# Side-chain replacements in a nanobody directed at a DUF2493 protein

The target is a DUF2493 domain-containing protein from Pseudonocardiaceae, possibly a single domain of the full protein. The site considered here combines a helical surface, a strand near the C-terminus and adjoining loops. The binder is a 122-residue nanobody (VHH).

Target sequence: MTRSRILVTGSRDWMDQPFIEYILATWRRHYPDAVLVHGDCRGADRMAGEIWSHWGLPVEAHPADWGTHGHAAGPRRNQRMVTLGADICLAFLTPSSRGTRHCAQLAEAAGIPVYRYVPEESP

Starting nanobody: QWQLVESGGGLVQAGGSLRLSCTASGFISSVPGVGWYRQTAGNEREWVAFITSDGRTSYADSVKGRFTISRDNAKNTVYLQMNSLKPEDTAVYYCAALLLRSPFLQRFKWYWGQGTPVTVSS

Predicted structure:
Amino acid sequence: MTRSRILVTGSRDWMDQPFIEYILATWRRHYPDAVLVHGDCRGADRMAGEIWSHWGLPVEAHPADWGTHGHAAGPRRNQRMVTLGADICLAFLTPSSRGTRHCAQLAEAAGIPVYRYVPEESP
Amino acid sequence: QWQLVESGGGLVQAGGSLRLSCTASGFISSVPGVGWYRQTAGNEREWVAFITSDGRTSYADSVKGRFTISRDNAKNTVYLQMNSLKPEDTAVYYCAALLLRSPFLQRFKWYWGQGTPVTVSS
């Protein structure tokens, strides 16, 4: 039995855990047994993984191999995750989110539906 | 125009209880959720609790088992029941409404109240 896959990519400086939890709870209704896939960065990736695991659902972490690939480790890891496939990609962006934008762009180019969540500046 | 008004803060001894209220000018059932945050001097605001429009609740680890968030749609009000208070809970508490029309739309923001101070003395 093949589980659905939710790819999460998010900024390392994301701090708004209840927003991530709200979005994940909503998508869980559409994919109730999905594996959550993320790049194991601090911030949004680990928040998402911890939320999903707390619900008793499977998490697949893909840390970058900085020792082997140096600065290319993040992009290589992003490509690996996208190549493994996903049913959707959820991207949690801040203005400085270069790696998150890269992963989202790769997913989009691979035909994976991508939902980009960007906070609006408060008035 | 959305407005959020917090009330119920004050001075309380450690081990005591307070109930905070947040009353909204817009319908709280029309937003994805409402939460409580707190802030001490010199620090960033810290999430405390969140309740969705369909009643699901979540809490920061530091308050689980002591704080309960609830809502009353008829009164357009969200509550934070704070029990077993500790001096570390001393902060200004802010109510915040999450503005996102759909989880498939990509822009969101928080609307913030003015805050209500809570002091827990040892």
């Amino acid at each position: 039995m093949t589980r659905s896959r939710i790819l999460v990519t998010g900024s390392r400086d994301w701090m708004d855990q209840p927003f991530i939890e709200y979005i994940l709870a909503t998508w869980r209704r559409h994919y109730p047994d999905a594996v959550l896939v993320h790049g194991d960065c601090r911030g949004a990736d680990r928040m998402a993984g911890e939320i999903w695991s707390h619900w008793g659902l499977p998490v697949e972490a893909h840390p970058a191999d900085w020792g082997t690939h140096g600065h290319a480790a993040g992009p290589r890891r992003n490509q690996r995750m996208v190549t493994l496939g996903a049913d959707i990609c959820l991207a949690f962006l801040t203005p400085s989110s270069r790696g998150t934008r890269h992963c989202a762009q790769l997913a989009e180019a691979a035909g994976i539906p991508v939902y980009r969540y960007v906070p609006e500046e408060s008035p | 125009q959305w407005q959020l008004v917090e009330s119920g803060g004050g001075l309380v001894q450690a081990g005591g209880s307070l109930r905070l209220s947040c009353t909204a000018s817009g319908f709280i059932s029309s937003v994805p959720g409402v939460g409580w945050y707190r802030q001490t001097a010199g620090n960033e605001r810290e999430w405390v609790a969140f309740i969705t429009s369909d009643g699901r609740t979540s809490y920061a680890d530091s308050v689980k088992g002591r704080f309960t968030i609830s809502r009353d749609n008829a009164k357009n009000t969200v509550y934070l029941q704070m029990n077993s208070l500790k001096p570390e809970d001393t902060a200004v508490y802010y109510c915040a409404a999450l503005l996102l029309r759909s989880p498939f739309l990509q822009r969101f923001k928080w609307y913030w109240g003015q805050g209500t101070p809570v002091t827990v003395s040892s």

Residues are numbered sequentially along each chain, with no antibody numbering scheme. All structures and outcomes are computed, and none is confirmed by experiment. Each mutant is made from, and compared with, the best design so far, called the parent.

(1) For binding to the target, F50W in CDR2 with P103W in CDR3 is predicted to be harmful. Both replacements add bulk, but neither parent nor mutant is placed reliably on the target, so contacts cannot explain the result.

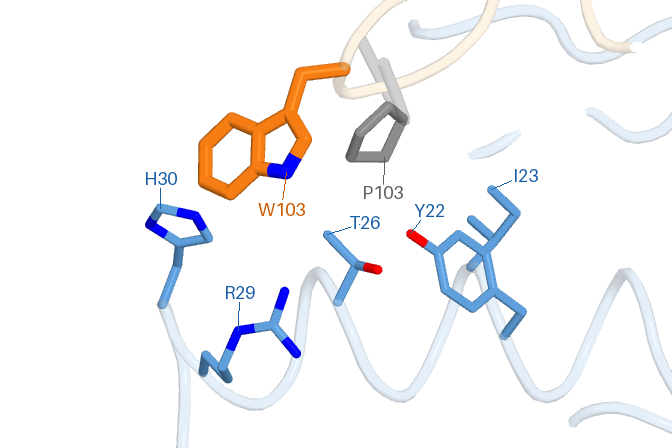
P103W near target Y22, I23 and T26, with the old side chain gray, the new one orange and target residues blue. Throughout, dashed lines are the polar contacts of just the one model drawn; the description keeps to bonds found in a majority of the models.

(2) With F50W alone in place, predicted binding falls. Tryptophan at this CDR2 position is thus unfavorable by itself, although there is again no dependable complex to show why. The starting design remains the parent.

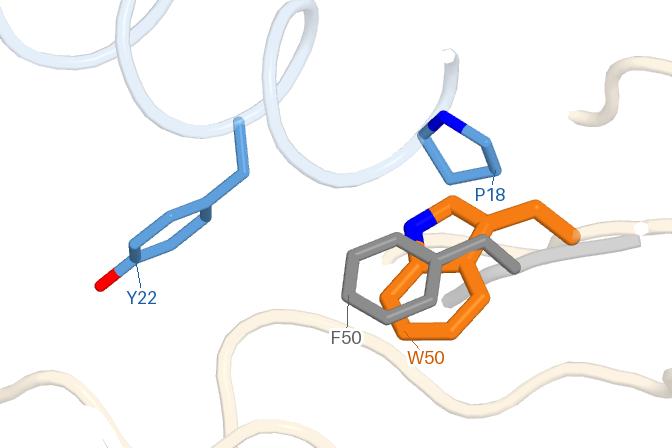
F50W beside target P18 and Y22.

(3) The modelled grip of the CDR3 mutant F108Y tightens. A well-defined complex now appears, in which Y108 rests against target W14, D16, F19, V118 and P119, while its backbone pairs with that of target V118 and E120. It also hydrogen-bonds to target D16, suggesting that the added hydroxyl anchors the ring in an otherwise largely nonpolar niche. F108Y is carried forward.

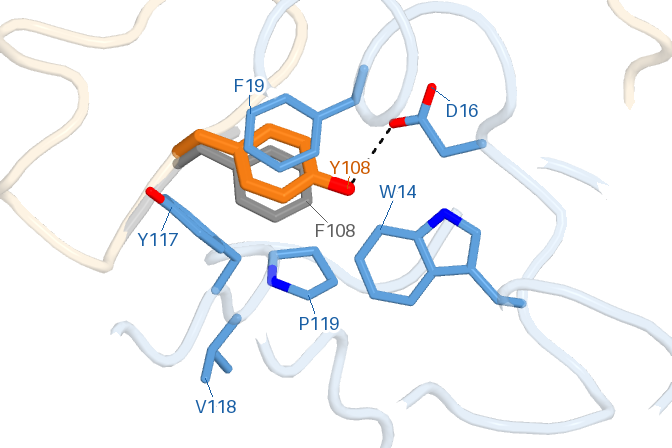
F108Y among target W14, D16, F19, V118 and P119.

(4) The pair F50L and R107P is expected to harm binding. In the parent, F50 touches target P18 and R107, in CDR3, lies against target E120; the mutant has no reliable placement. Proline may distort the backbone pairing next to it, but its effect cannot be separated from that of F50L.

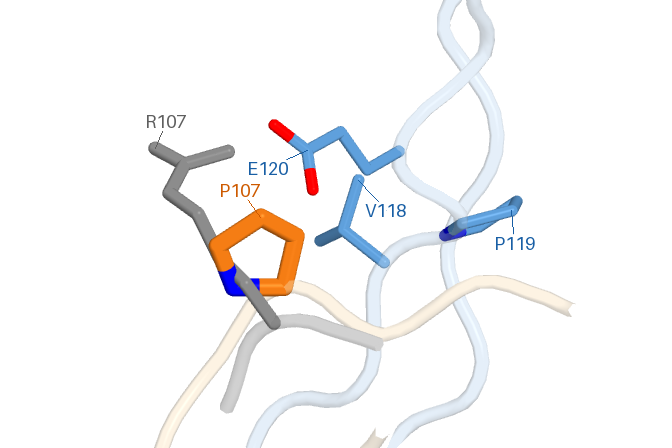
R107P near target V118, P119 and E120.

(5) With L100M and Y108M in CDR3, computed binding falls sharply. The parent's L100 meets target F19 and Y22, whereas the mutant's contacts are uncertain. Loss of the tyrosine ring and its bond to target D16 is a plausible cause, though neither replacement is isolated here.

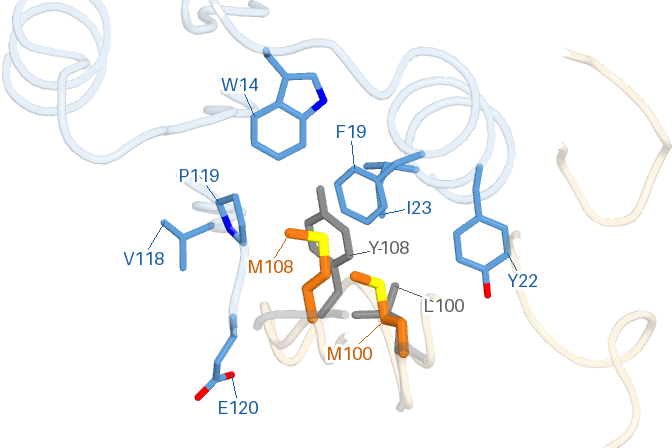
Y108M and L100M with target W14, F19, Y22 and V118.

(6) The predicted grip of the Y108R mutant loosens greatly, and its position on the target becomes uncertain. Arginine could in principle pair with target D16, but its flexible, charged side chain probably substitutes poorly for a ring against target W14 and F19.

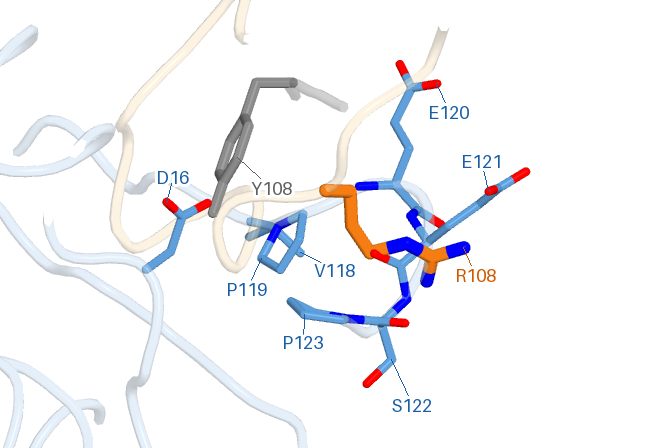
Y108R laid onto the parent's pose, near target D16, V118, P119 and E120.

(7) For binding to the target, L100M with K109Y is predicted to be beneficial. M100 keeps the contact with target F19 and exchanges target Y22 for I23 and Y117, a hydrophobic setting suited to flexible methionine. Further along CDR3, K109 only grazes target E120, whereas Y109 lies along target E120, S122 and P123. Either replacement may supply the gain, and both enter the parent.

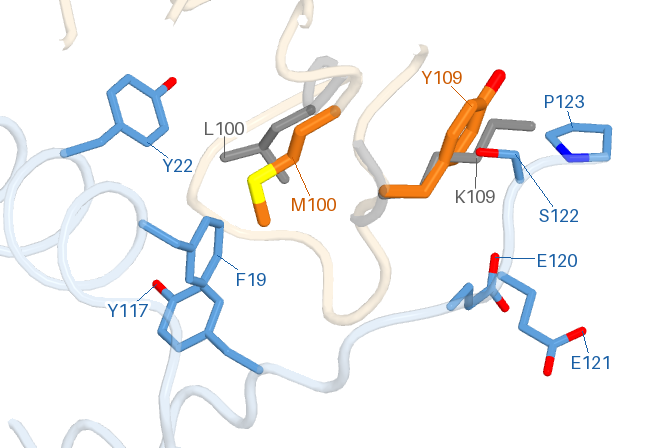
L100M and K109Y with target F19, Y117, E120, S122 and P123.

(8) With Y108H and Y109H in place, modelled binding drops steeply. The parent's two tyrosines together reach from target W14 to P123, while the mutant yields no trustworthy complex. The smaller, more polar histidine rings may cover this surface poorly.

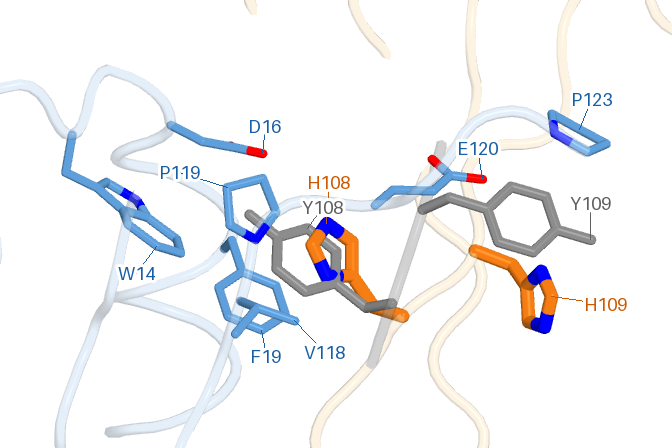
Y108H and Y109H near target W14, D16, E120 and P123.

(9) The computed grip of the mutant carrying L105S and R107Y in CDR3 tightens greatly. Position 105 only skims target R116 and Y117, whether leucine or serine. Y107 gives up the arginine's salt bridge to target E120 but stays against V118 and E120, and binder Q106 gains a contact with target V118. A ring may suit this stretch better than a charge, or serine may relieve an exposed hydrophobic position. Both replacements are retained, their shares unresolved.

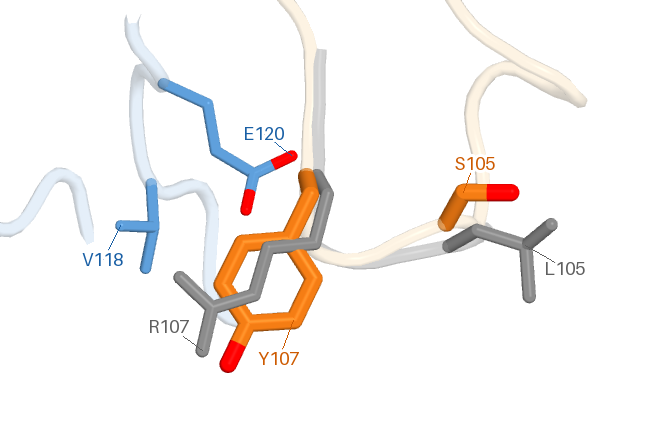
R107Y and L105S with target V118 and E120.

(10) Together, F50S and P103S are predicted to be very harmful to binding. In the parent, F50 covers target P18, while P103 sits against target Y22 and T26 and hydrogen-bonds through its backbone to target Y117. The mutant cannot be placed with confidence, perhaps because small polar serines strip nonpolar contact from the helical surface.

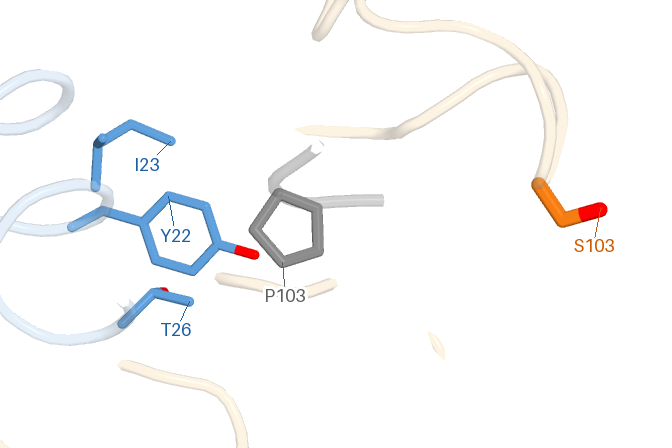
P103S laid onto the parent's pose, beside target Y22, I23 and T26.

(11) With Y108E in place, expected binding falls sharply, and no dependable complex remains. Glutamate removes the ring and would bring a negative charge close to target D16, the tyrosine's hydrogen-bond partner. Both effects probably count against it.

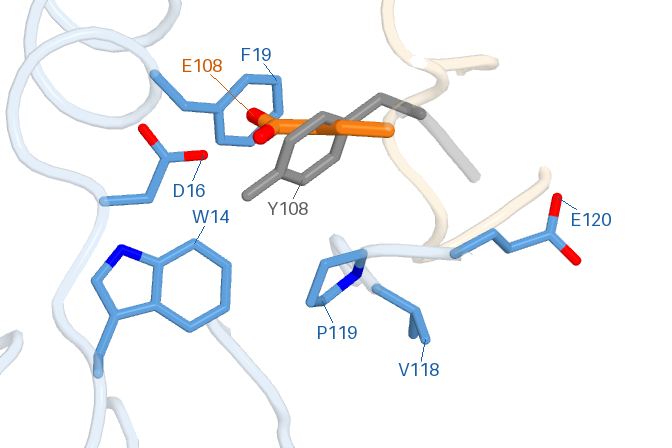
Y108E laid onto the parent's pose, among target W14, D16, F19 and E120.

(12) The modelled grip of the mutant combining M100I and Y108E loosens greatly. Its placement is uncertain, so it is unclear whether branched isoleucine can take over the methionine's contacts with target F19, I23 and Y117. Y108E alone already produces a large loss, which M100I does not rescue.

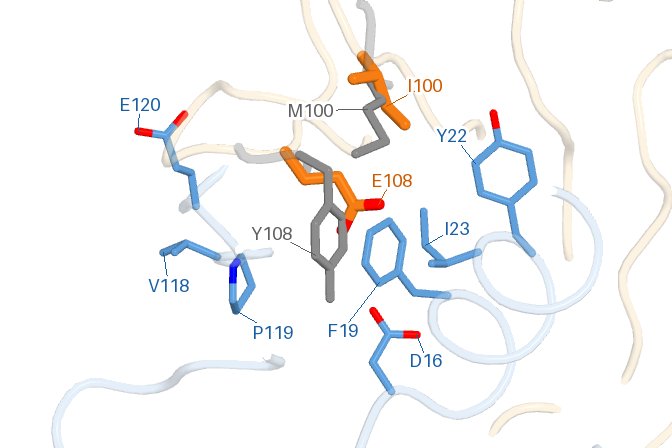
Y108E and M100I laid onto the parent's pose, near target D16, F19 and I23.

(13) For predicted binding, Y108F with W110K is strongly detrimental. F108 preserves the backbone pairing and most of the ring's contacts but no longer engages target D16. Nearby in CDR3, W110 hydrogen-bonds to target D16 and leans on D16 and P18, whereas K110 offers only a salt bridge to D16. Charge pairing apparently cannot make up for the combined losses.

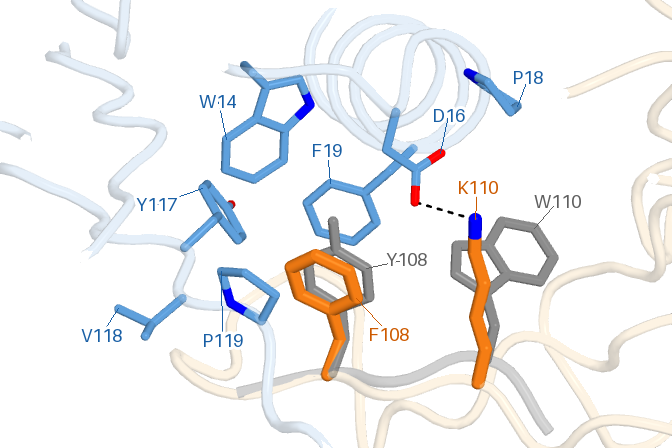
Y108F and W110K with target W14, D16, P18 and F19.

(14) With P103I and W110Y in place, computed binding stays about level. I103 keeps the proline's contacts and adds target I23 and W27. Y110 still hydrogen-bonds to target D16, loses target P18 and gains a backbone hydrogen bond to target S122. Elsewhere, binder R56 meets target A25, and binder Y108 loses its packing against target D16. Gains and losses may cancel, and the parent is kept.

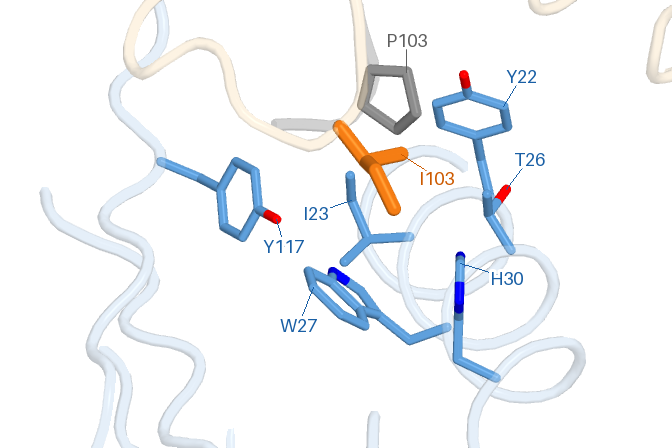
P103I among target Y22, I23, T26, W27 and Y117.

(15) The predicted grip of the Y108V mutant loosens greatly, leaving no well-defined complex. Valine is hydrophobic, but it is probably too short to span target W14, F19 and P119, and its side chain cannot hydrogen-bond to target D16.

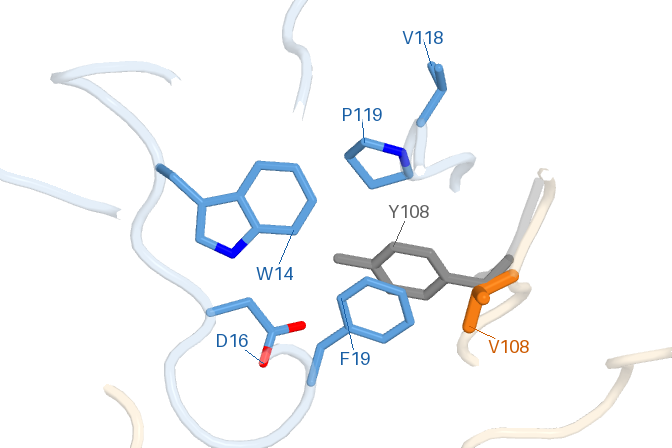
Y108V near target W14, D16, F19 and P119.

(16) Y108I combined with Y109N is expected to be very harmful to binding, and the mutant's placement is unreliable. Isoleucine lacks the ring and hydroxyl that face target F19 and D16, while asparagine offers less surface to target E120, S122 and P123. Either deficit could contribute.

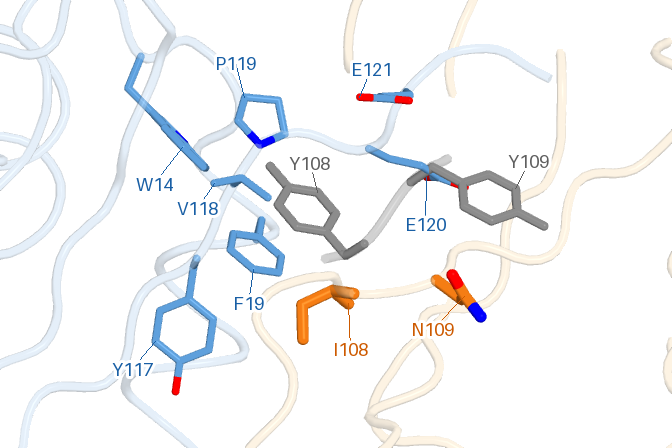
Y108I and Y109N with target W14, F19, P119 and E120.

(17) With Y108W and W110D in place, modelled binding falls steeply, and no credible arrangement emerges. Both original residues hydrogen-bond to target D16. Tryptophan may be too large for the tyrosine's niche, and aspartate may repel target D16, but the pair does not distinguish these explanations.

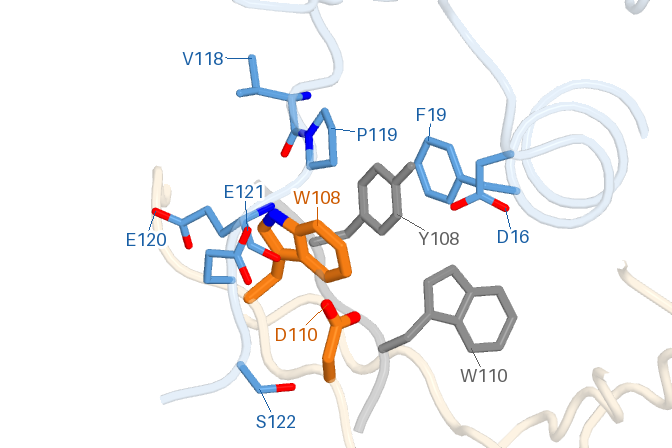
Y108W and W110D laid onto the parent's pose, near target D16, F19 and P119.

The best design of the series is mutant 9, which carries L100M, L105S, R107Y, F108Y and K109Y. It is predicted to bind far better than the starting nanobody, and its interface is modelled with confidence.

Final nanobody: QWQLVESGGGLVQAGGSLRLSCTASGFISSVPGVGWYRQTAGNEREWVAFITSDGRTSYADSVKGRFTISRDNAKNTVYLQMNSLKPEDTAVYYCAALLMRSPFSQYYYWYWGQGTPVTVSS

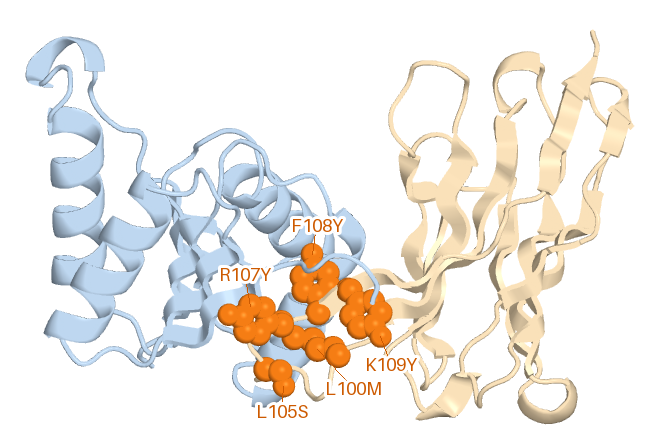
The whole final complex, with the target pale blue, the binder pale orange and side chains that differ from the start as orange spheres.

The predictions favor a binder whose CDR3 pairs its backbone with target V118 and E120 while laying hydrophobic side chains against the helical surface. The clearest preference is for tyrosine at binder position 108, with its ring against target W14, F19, V118 and P119 and a hydrogen bond to target D16. The favored design flanks it with tyrosines at 107 and 109 and has methionine at 100 and serine at 105, although each of these is assessed only as part of a pair. Binder position 110 appears to suit an aromatic residue that can also hydrogen-bond to target D16, and position 103 a nonpolar one such as proline or isoleucine. Around this core, binder F50 and framework W47 cover target P18, binder L98 and F104 meet aromatic target residues, and binder D54 forms a salt bridge with target R29.

The predictions disfavor charged or aliphatic residues at binder position 108 and tryptophan at 50. On the weaker evidence of paired replacements, they also discourage histidine or tryptophan at 108, leucine or serine at 50, serine at 103, proline at 107, smaller polar residues at 109 and a charge at 110.